# A minibinder against a phage tail protein

A leucine on a β-strand of the target, a phage tail protein from bacteria, sits at the centre of this site, where a tryptophan, a methionine and a phenylalanine of the 64-residue starting binder gather around it. All structures and outcomes described here are model predictions, and none comes from an experiment.

Target sequence: MFPNAKGSELFSVLATIDPASQAVGTVTTGWISAGNHHSLLALVQSGVLGTGATLDAKLQQATDASGTGAKDVTGKAITQIVKAAGDNKQALINLRPDDLDITNGYAFVRLSLTVAVAASLTAAQLLGFNPRFAPGDASNQAAVAQVV

Starting binder: SNEEQLANFRAMAQTYDLRQARKWLRAAREMEPDSEEDRIAVELFIMALKERVEEAEEEERANQ

Backbone model:
Amino acid sequence: MFPNAKGSELFSVLATIDPASQAVGTVTTGWISAGNHHSLLALVQSGVLGTGATLDAKLQQATDASGTGAKDVTGKAITQIVKAAGDNKQALINLRPDDLDITNGYAFVRLSLTVAVAASLTAAQLLGFNPRFAPGDASNQAAVAQVV
Amino acid sequence: SNEEQLANFRAMAQTYDLRQARKWLRAAREMEPDSEEDRIAVELFIMALKERVEEAEEEERANQ
């Protein structure tokens, strides 16, 4: 832990799924190396969900950056967000690198969102915490417009 | 209530920087709600997002 670090130096924004009226279907981030941070966090958000809509989110793992051998990470899916429970929801998925199938060479992760029934306002981010090599904001992807 | 819903959207919008707030606002304006209840929810979200965009634009000017 770095007690004198700024908050933004403690994590990186590794990937985003931009805010959108997300059509029925599945969207994913790219495949991100899990090895550059001690822990990862997926933040999943809904604005207004469509009538009857559902939002699922999960982490998947692969052996390389191209998604070879892609499969779900056990226990890393949200409880489904449903329109009947209301709008304006957030969900978090924690991941440590050793949650992956390391012995079979799994070292890459992605976030997958699935909207069903009706288009819904959604967004998500994949964050890396406690970087191994540099301040976290040095690893931020380009969608991070500013660090103040 | 509408008041509670707006307060929740405002709280959520406070977590957005200018770029994210603009993206959410664009997305909300493109949504085609299926019911009067959802239309109202989208309008409240748009209101919160417009407020956040104006605030964030002012923050960027102050930091020039």
């Amino acid at each position: 832990m770095f007690p004198n670090a700024k908050g933004s130096e403690l994590f990186s924004v590794l990937a985003t799924i931009d805010p959108a009226s997300q059509a029925v279907g599945t969207v994913t981030t790219g495949w991100i190396s899990a090895g550059n941070h001690h822990s990862l966090l997926a933040l999943v958000q809904s604005g207004v969900l469509g009538t009857g809509a559902t939002l699922d989110a999960k982490l998947q793992q692969a052996t390389d950056a191209s998604g070879t051998g892609a499969k779900d990470v056990t226990g890393k899916a949200i409880t489904q967000i449903v329109k009947a429970a209301g709008d304006n929801k957030q969900a978090l998925i924690n991941l440590r690198p050793d949650d992956l199938d390391i012995t079979n060479g799994y070292a890459f992760v992605r976030l997958s969102l699935t909207v069903a029934v009706a288009a819904s306002l959604t967004a998500a981010q994949l964050l890396g915490f406690n970087p191994r090599f540099a301040p976290g904001d040095a690893s931020n992807q380009a969608a991070v417009a500013q660090v103040v | 209530s509408n008041e509670e819903q707006l307060a929740n959207f405002r709280a959520m919008a406070q977590t957005y920087d200018l770029r994210q707030a603009r993206k959410w606002l664009r997305a909300a304006r493109e949504m085609e709600p299926d019911s009067e209840e959802d239309r109202i929810a989208v309008e409240l979200f748009i209101m919160a997002l417009k407020e956040r965009v104006e605030e964030a634009e002012e923050e960027e000017r102050a930091n020039q």

That leucine is target Leu121, which forms a nonpolar surface with Pro19, Ala20 and Val48. The site also includes the polar target residues Asp18, Gln45, Thr51, Lys83 and Asn88. Each step makes a substitution in the parent, the best design up to that point, and is judged against it.

## Helix 1, helix 2 and the following loop

Step 1, p.Thr15Gln, ranks far worse than the starting design. Binder Thr15, on helix 1, only grazes target Gln45. Glutamine offers a longer polar side chain, but the variant cannot be placed reliably on the target, so there are no new contacts to explain the loss.

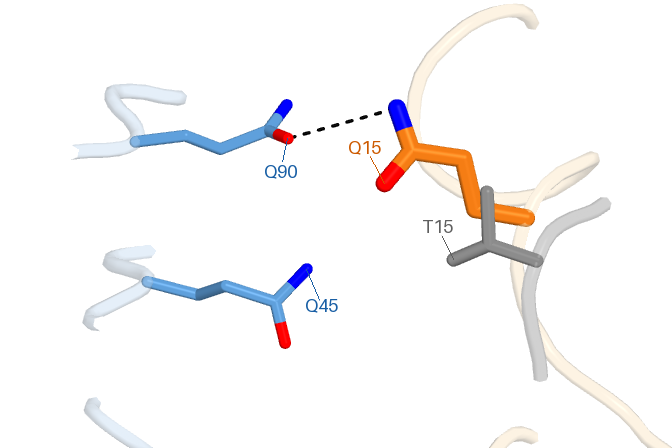
The binder's p.Thr15Gln, with the old side chain in gray, the new one in orange, and target Gln45 and Gln90 in blue. The close-ups each come from a single predicted structure, whose polar contacts are dashed; the description keeps to bonds found in a majority of the models.

In step 2, p.Met31Leu is predicted to destabilize the complex greatly. Binder Met31 lies in the loop after helix 2 and rests against target Val48 and Leu121; with leucine, no dependable binding mode emerges. Both side chains are nonpolar, so the shorter reach and branched shape of leucine may be the problem.

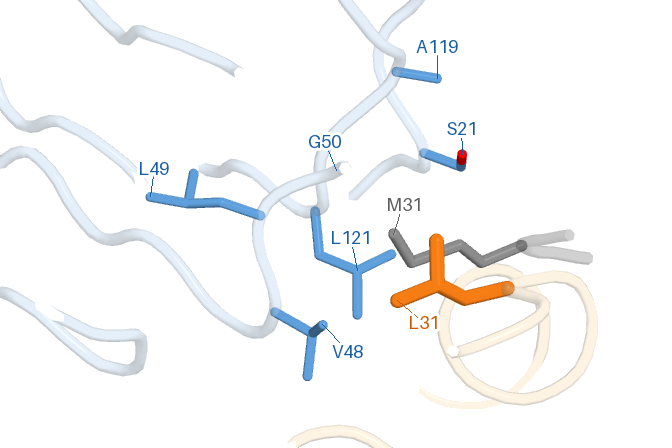
The p.Met31Leu substitution near target Ser21, Val48 and Leu121.

Step 3 introduces p.Lys23Gln, which ranks better and becomes the parent. On helix 2, binder Lys23 lies against target Asp18 and Pro19 and forms a salt bridge with the aspartate. Gln23 keeps the packing and replaces the bridge with a hydrogen bond, while binder Arg19 gains a hydrogen bond to the backbone of target Ala143. A neutral amide seems sufficient here, and the Arg19 bond may be part of the benefit.

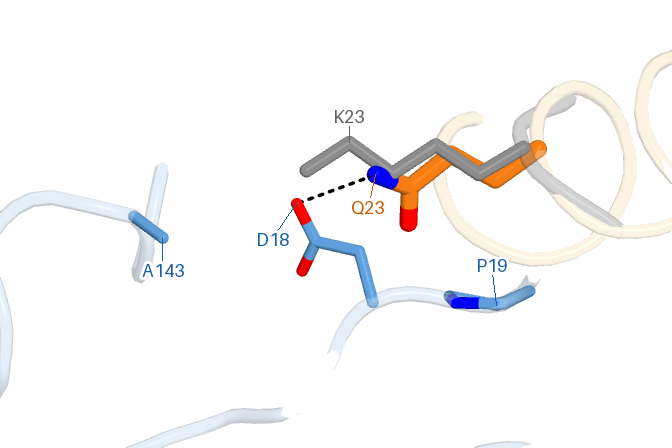
The p.Lys23Gln substitution with target Asp18, Pro19 and Ala143.

With p.Ala27Val, step 4 ranks far worse. Binder Ala27, one turn further along helix 2, sets its methyl group against target Ala20. The valine variant has no trustworthy placement, which suggests too little room for a β-branched side chain.

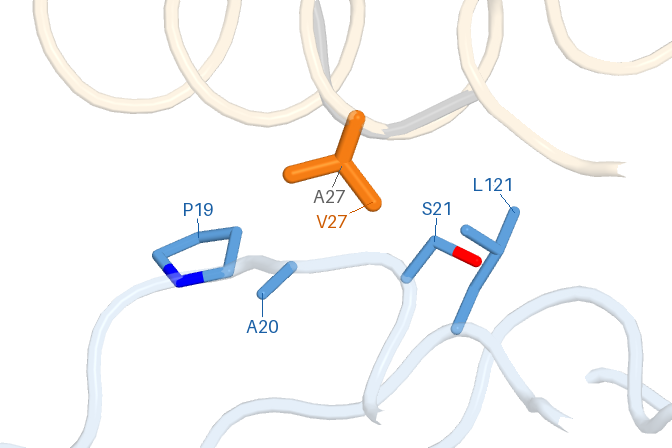
The p.Ala27Val variant laid onto the parent's pose, with target Pro19, Ala20, Ser21 and Leu121.

Step 5, p.Gln23His, is predicted to be strongly destabilizing. The parent's Gln23 hydrogen-bonds to target Asp18 and touches Pro19, whereas the variant's position on the target is uncertain. A rigid ring may be unable to reach the aspartate as flexible lysine and glutamine do.

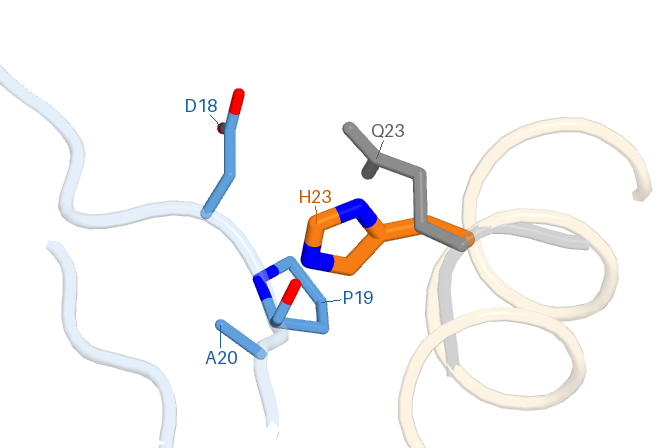
The p.Gln23His variant overlaid on the parent's pose, beside target Asp18, Pro19 and Ala20.

## The nonpolar centre and its borders

The p.Trp24Phe substitution of step 6 ranks far worse than the parent. From helix 2, binder Trp24 spreads over target Pro19, Gly47, Leu121, Thr122 and Ala123. Phenylalanine yields no convincing complex, probably because its single ring cannot cover the same surface.

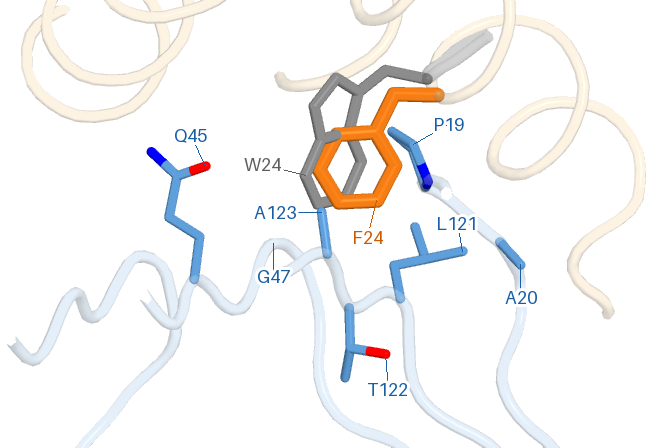
The p.Trp24Phe substitution among target Pro19, Gly47, Leu121, Thr122 and Ala123.

Step 7 makes p.Val42Ile, and a large destabilization is predicted. Binder Val42, on helix 3, meets target Val48. Isoleucine adds just one carbon, yet the binder no longer docks with any certainty, so the fit between the two valines may be tight.

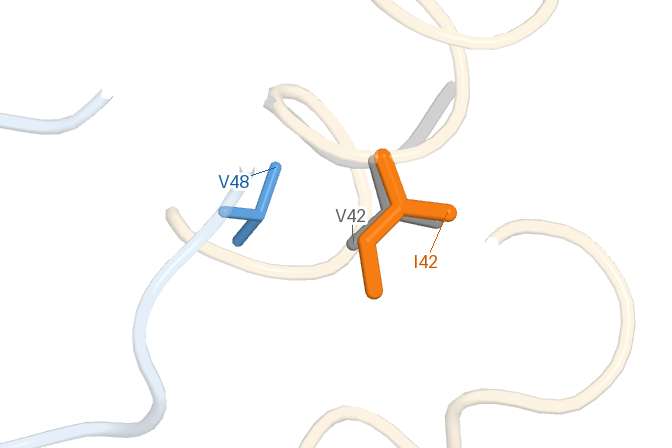
The p.Val42Ile substitution opposite target Val48.

In step 8, p.Trp24His ranks far worse. The broad contact of binder Trp24 with target Pro19 and the Leu121 strand gives way to an ill-defined complex. Histidine retains a ring NH but is smaller and more polar. Taken with the phenylalanine result, this points to a need for the full indole.

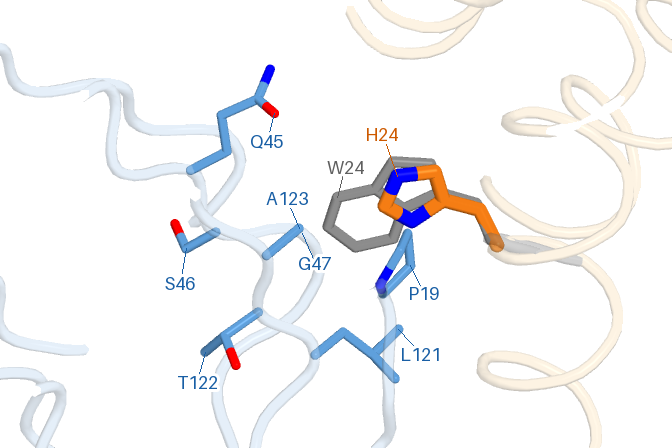
The p.Trp24His variant laid onto the parent's pose, with target Pro19, Gly47, Leu121 and Ala123.

Step 9, p.Phe9Tyr, ranks worse. In the parent, Phe9 of helix 1 touches target Val48; Tyr9 instead lies against target Asn88 and hydrogen-bonds to it. Binder Asn8 loses its backbone hydrogen bond to that asparagine, and binder Asp38 gains contact with target Val48 but loses its hydrogen bonding to Thr51. The new bond appears not to make up for those lost.

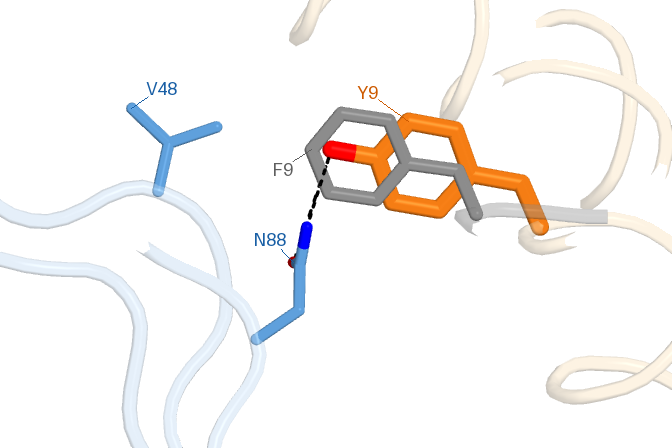
The p.Phe9Tyr substitution with target Val48 and Asn88.

For p.Ala27Leu, step 10, the prediction is a much less stable complex. Binder Ala27 fits against target Ala20, but the leucine variant finds no reliable position. Leucine suits helices well, so bulk is the likelier problem that it shares with valine.

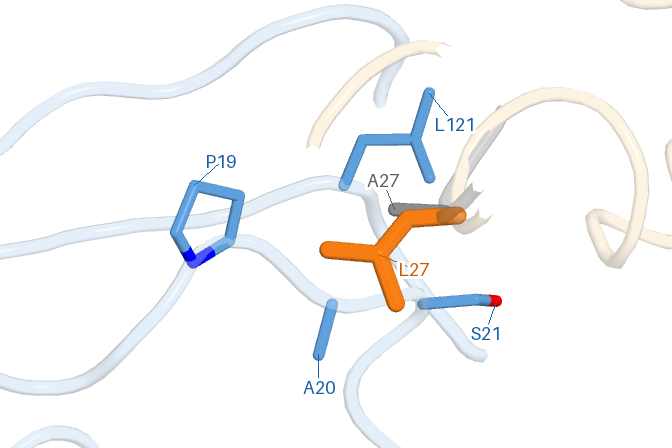
The p.Ala27Leu variant overlaid on the parent's pose, near target Pro19, Ala20, Ser21 and Leu121.

Step 11 brings p.Val42Tyr, which ranks far worse. A large ring replaces the compact binder side chain that touches target Val48, and the binding mode becomes uncertain. As with isoleucine, crowding is a plausible cause.

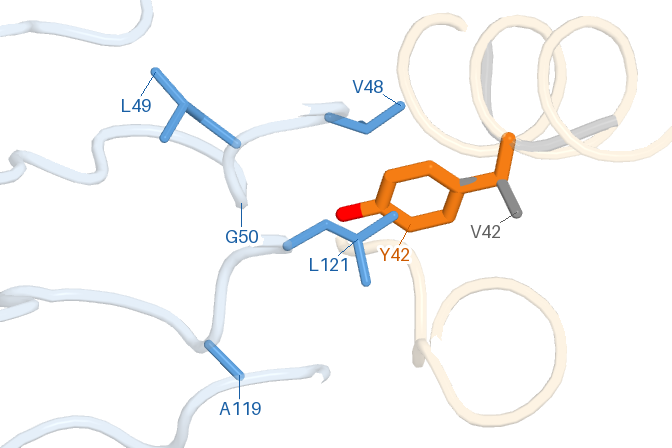
The p.Val42Tyr variant laid onto the parent's pose, with target Val48, Leu49, Gly50 and Leu121.

In step 12, p.Met12Ile is predicted to destabilize the complex severely. On helix 1, binder Ile12 still contacts target Asn88, as methionine does. The losses lie elsewhere: the backbone hydrogen bond from binder Asn8 to target Asn88, and the packing of binder Phe9 and Phe45 against target Val48 and Gly47, respectively. β-Branching may shift how the helix sits and loosen its neighbours' contacts.

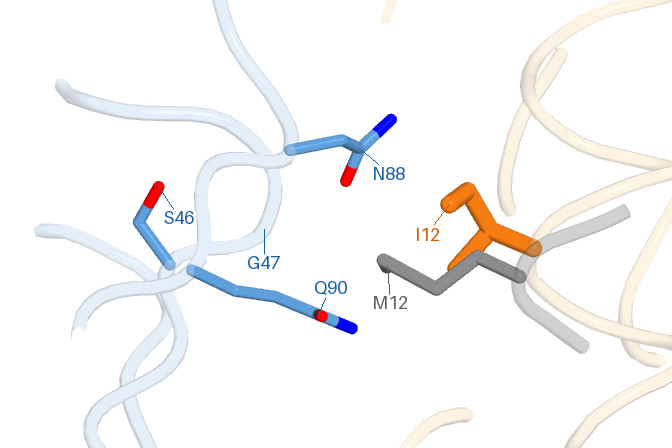
The p.Met12Ile substitution with target Ser46, Gly47, Asn88 and Gln90.

Step 13, p.Met31Phe, ranks far better and is carried forward. Binder Phe31 keeps methionine's contacts with target Val48 and Leu121 and extends to Ser21, Gly50 and Ser120. Around it, binder Phe9 and Phe45 lose contact with target Val48, while binder Asp38 gains it and gives up its hydrogen bond to the backbone of target Thr51. A broad, flat ring seems to cover this patch more fully than methionine or leucine can.

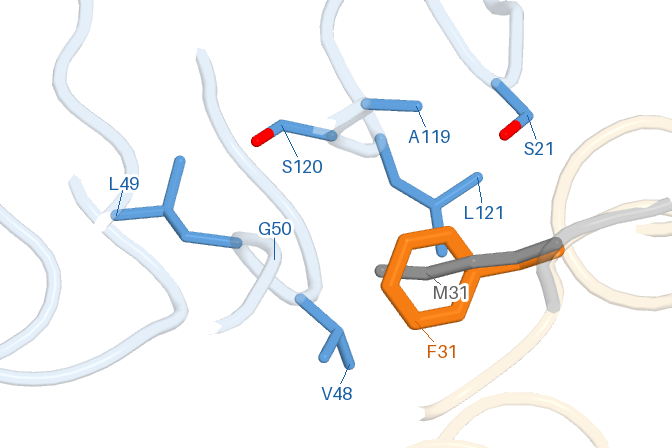
The p.Met31Phe substitution among target Ser21, Val48, Gly50, Ser120 and Leu121.

## The polar rim and the face of helix 2

Step 14 applies p.Thr15Gln to the current parent; it ranks better and is kept. Binder Thr15 has no consistent partner, but Gln15 reaches target Gln45 and Gln90 and hydrogen-bonds to both, as amides readily do with one another. Binder Tyr16 also gains packing and a hydrogen bond with target Gln45.

The same substitution ranks far worse in step 1, where the binder lacks Gln23 and Phe31. Those residues may seat it well enough for Gln15 to find its partners, although their separate roles in this reversal are untested.

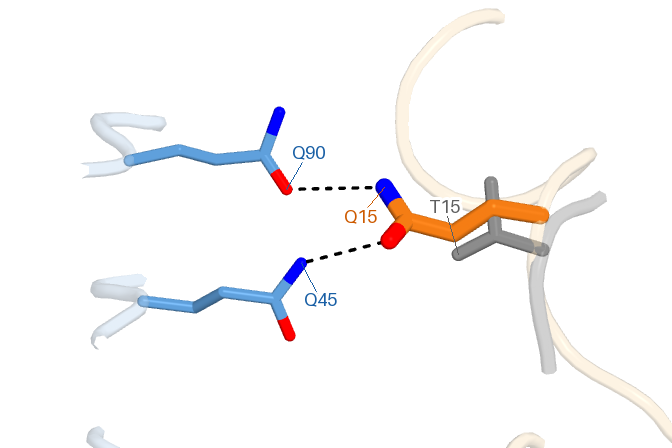
The p.Thr15Gln substitution facing target Gln45 and Gln90.

With p.Asp38Val, step 15 ranks about level with the parent, which is retained. Binder Asp38, on helix 3, hydrogen-bonds to target Thr51 and forms a salt bridge with Lys83, but lies near the like charge of Asp87. Val38 simply rests on target Gly50. Binder Phe9, Met12 and Trp24 gain contacts with target Asp87, Gln90 and Gly47, respectively, while binder Tyr16 lets go of target Gln45, and Phe31 of Val48. The gains and losses apparently cancel.

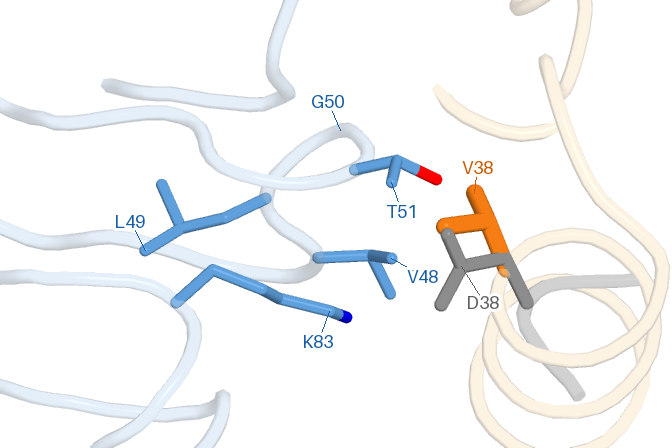
The p.Asp38Val substitution with target Val48, Gly50, Thr51 and Lys83.

Step 16, p.Asp38Arg, is predicted to destabilize the complex sharply. The parent's links from Asp38 to target Thr51 and Lys83 give way to a binder that cannot be positioned with confidence. Since valine is tolerated, losing the acid is unlikely to be the whole cause. Arginine's length, or its positive charge near target Lys83, is more plausible.

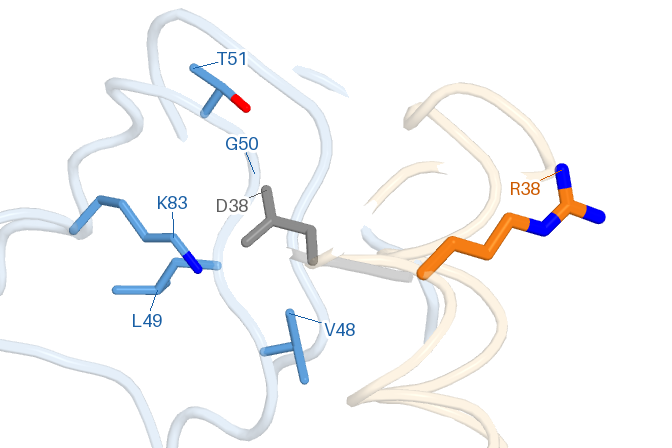
The p.Asp38Arg variant laid onto the parent's pose, near target Gly50, Thr51 and Lys83.

In step 17, p.Ala27Leu again ranks far worse. Binder Ala27 now touches both Pro19 and Ala20 of the target, and leucine once more gives no credible complex. The apparent shortage of space persists with binder Phe31 and Gln15 in place.

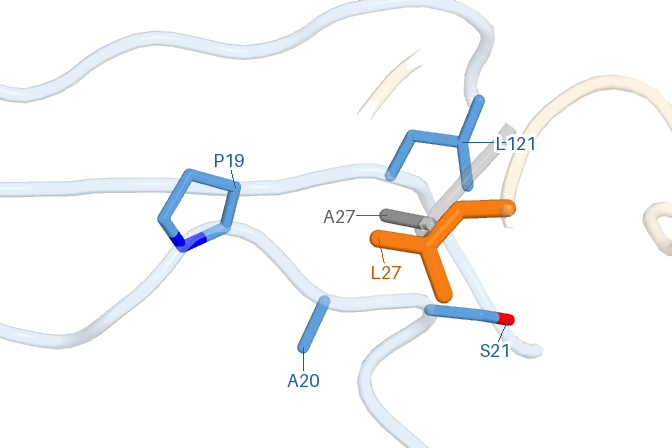
The p.Ala27Leu substitution beside target Pro19, Ala20, Ser21 and Leu121.

## The whole interface

The best design overall is p.Thr15Gln+p.Lys23Gln+p.Met31Phe. It ranks far better than the starting binder, and its interface is predicted with confidence.

Final binder: SNEEQLANFRAMAQQYDLRQARQWLRAAREFEPDSEEDRIAVELFIMALKERVEEAEEEERANQ

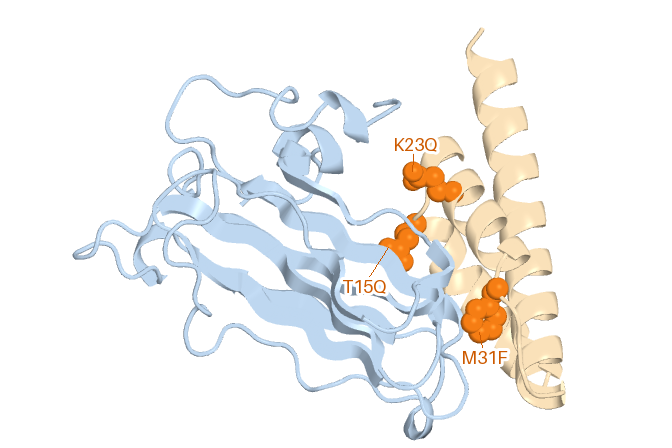
The final complex, with the target in pale blue, the binder in pale orange and the side chains that differ from the start as orange spheres.

The predictions favor large aromatic side chains around target Leu121. Binder position 24 does best with tryptophan, spanning target Pro19 and the Leu121 to Ala123 strand, and position 31 with phenylalanine, covering target Ser21, Val48, Ser120 and Leu121. Beside them, small side chains are preferred: binder Ala27 against target Pro19 and Ala20, and binder Val42 against target Val48. Binder Ala41 and Phe45 complete this surface, though neither is varied.

At the rim, the predictions favor glutamine at binder position 15, facing target Gln45 and Gln90, but only in the design that already has Gln23 and Phe31. Glutamine is also preferred at position 23, although in the final model it retains only its packing against target Pro19. Near target Asn88, binder Phe9 and Met12 outrank tyrosine and isoleucine, respectively. Binder position 38 accepts either aspartate or valine.

The binder changes that the predictions disfavor are extra bulk at 27 or 42, smaller rings at 24, leucine at 31, histidine at 23, and arginine at 38 beside target Lys83. Even substitutions that look conservative can rank far worse, so shape appears to matter here as much as chemical class.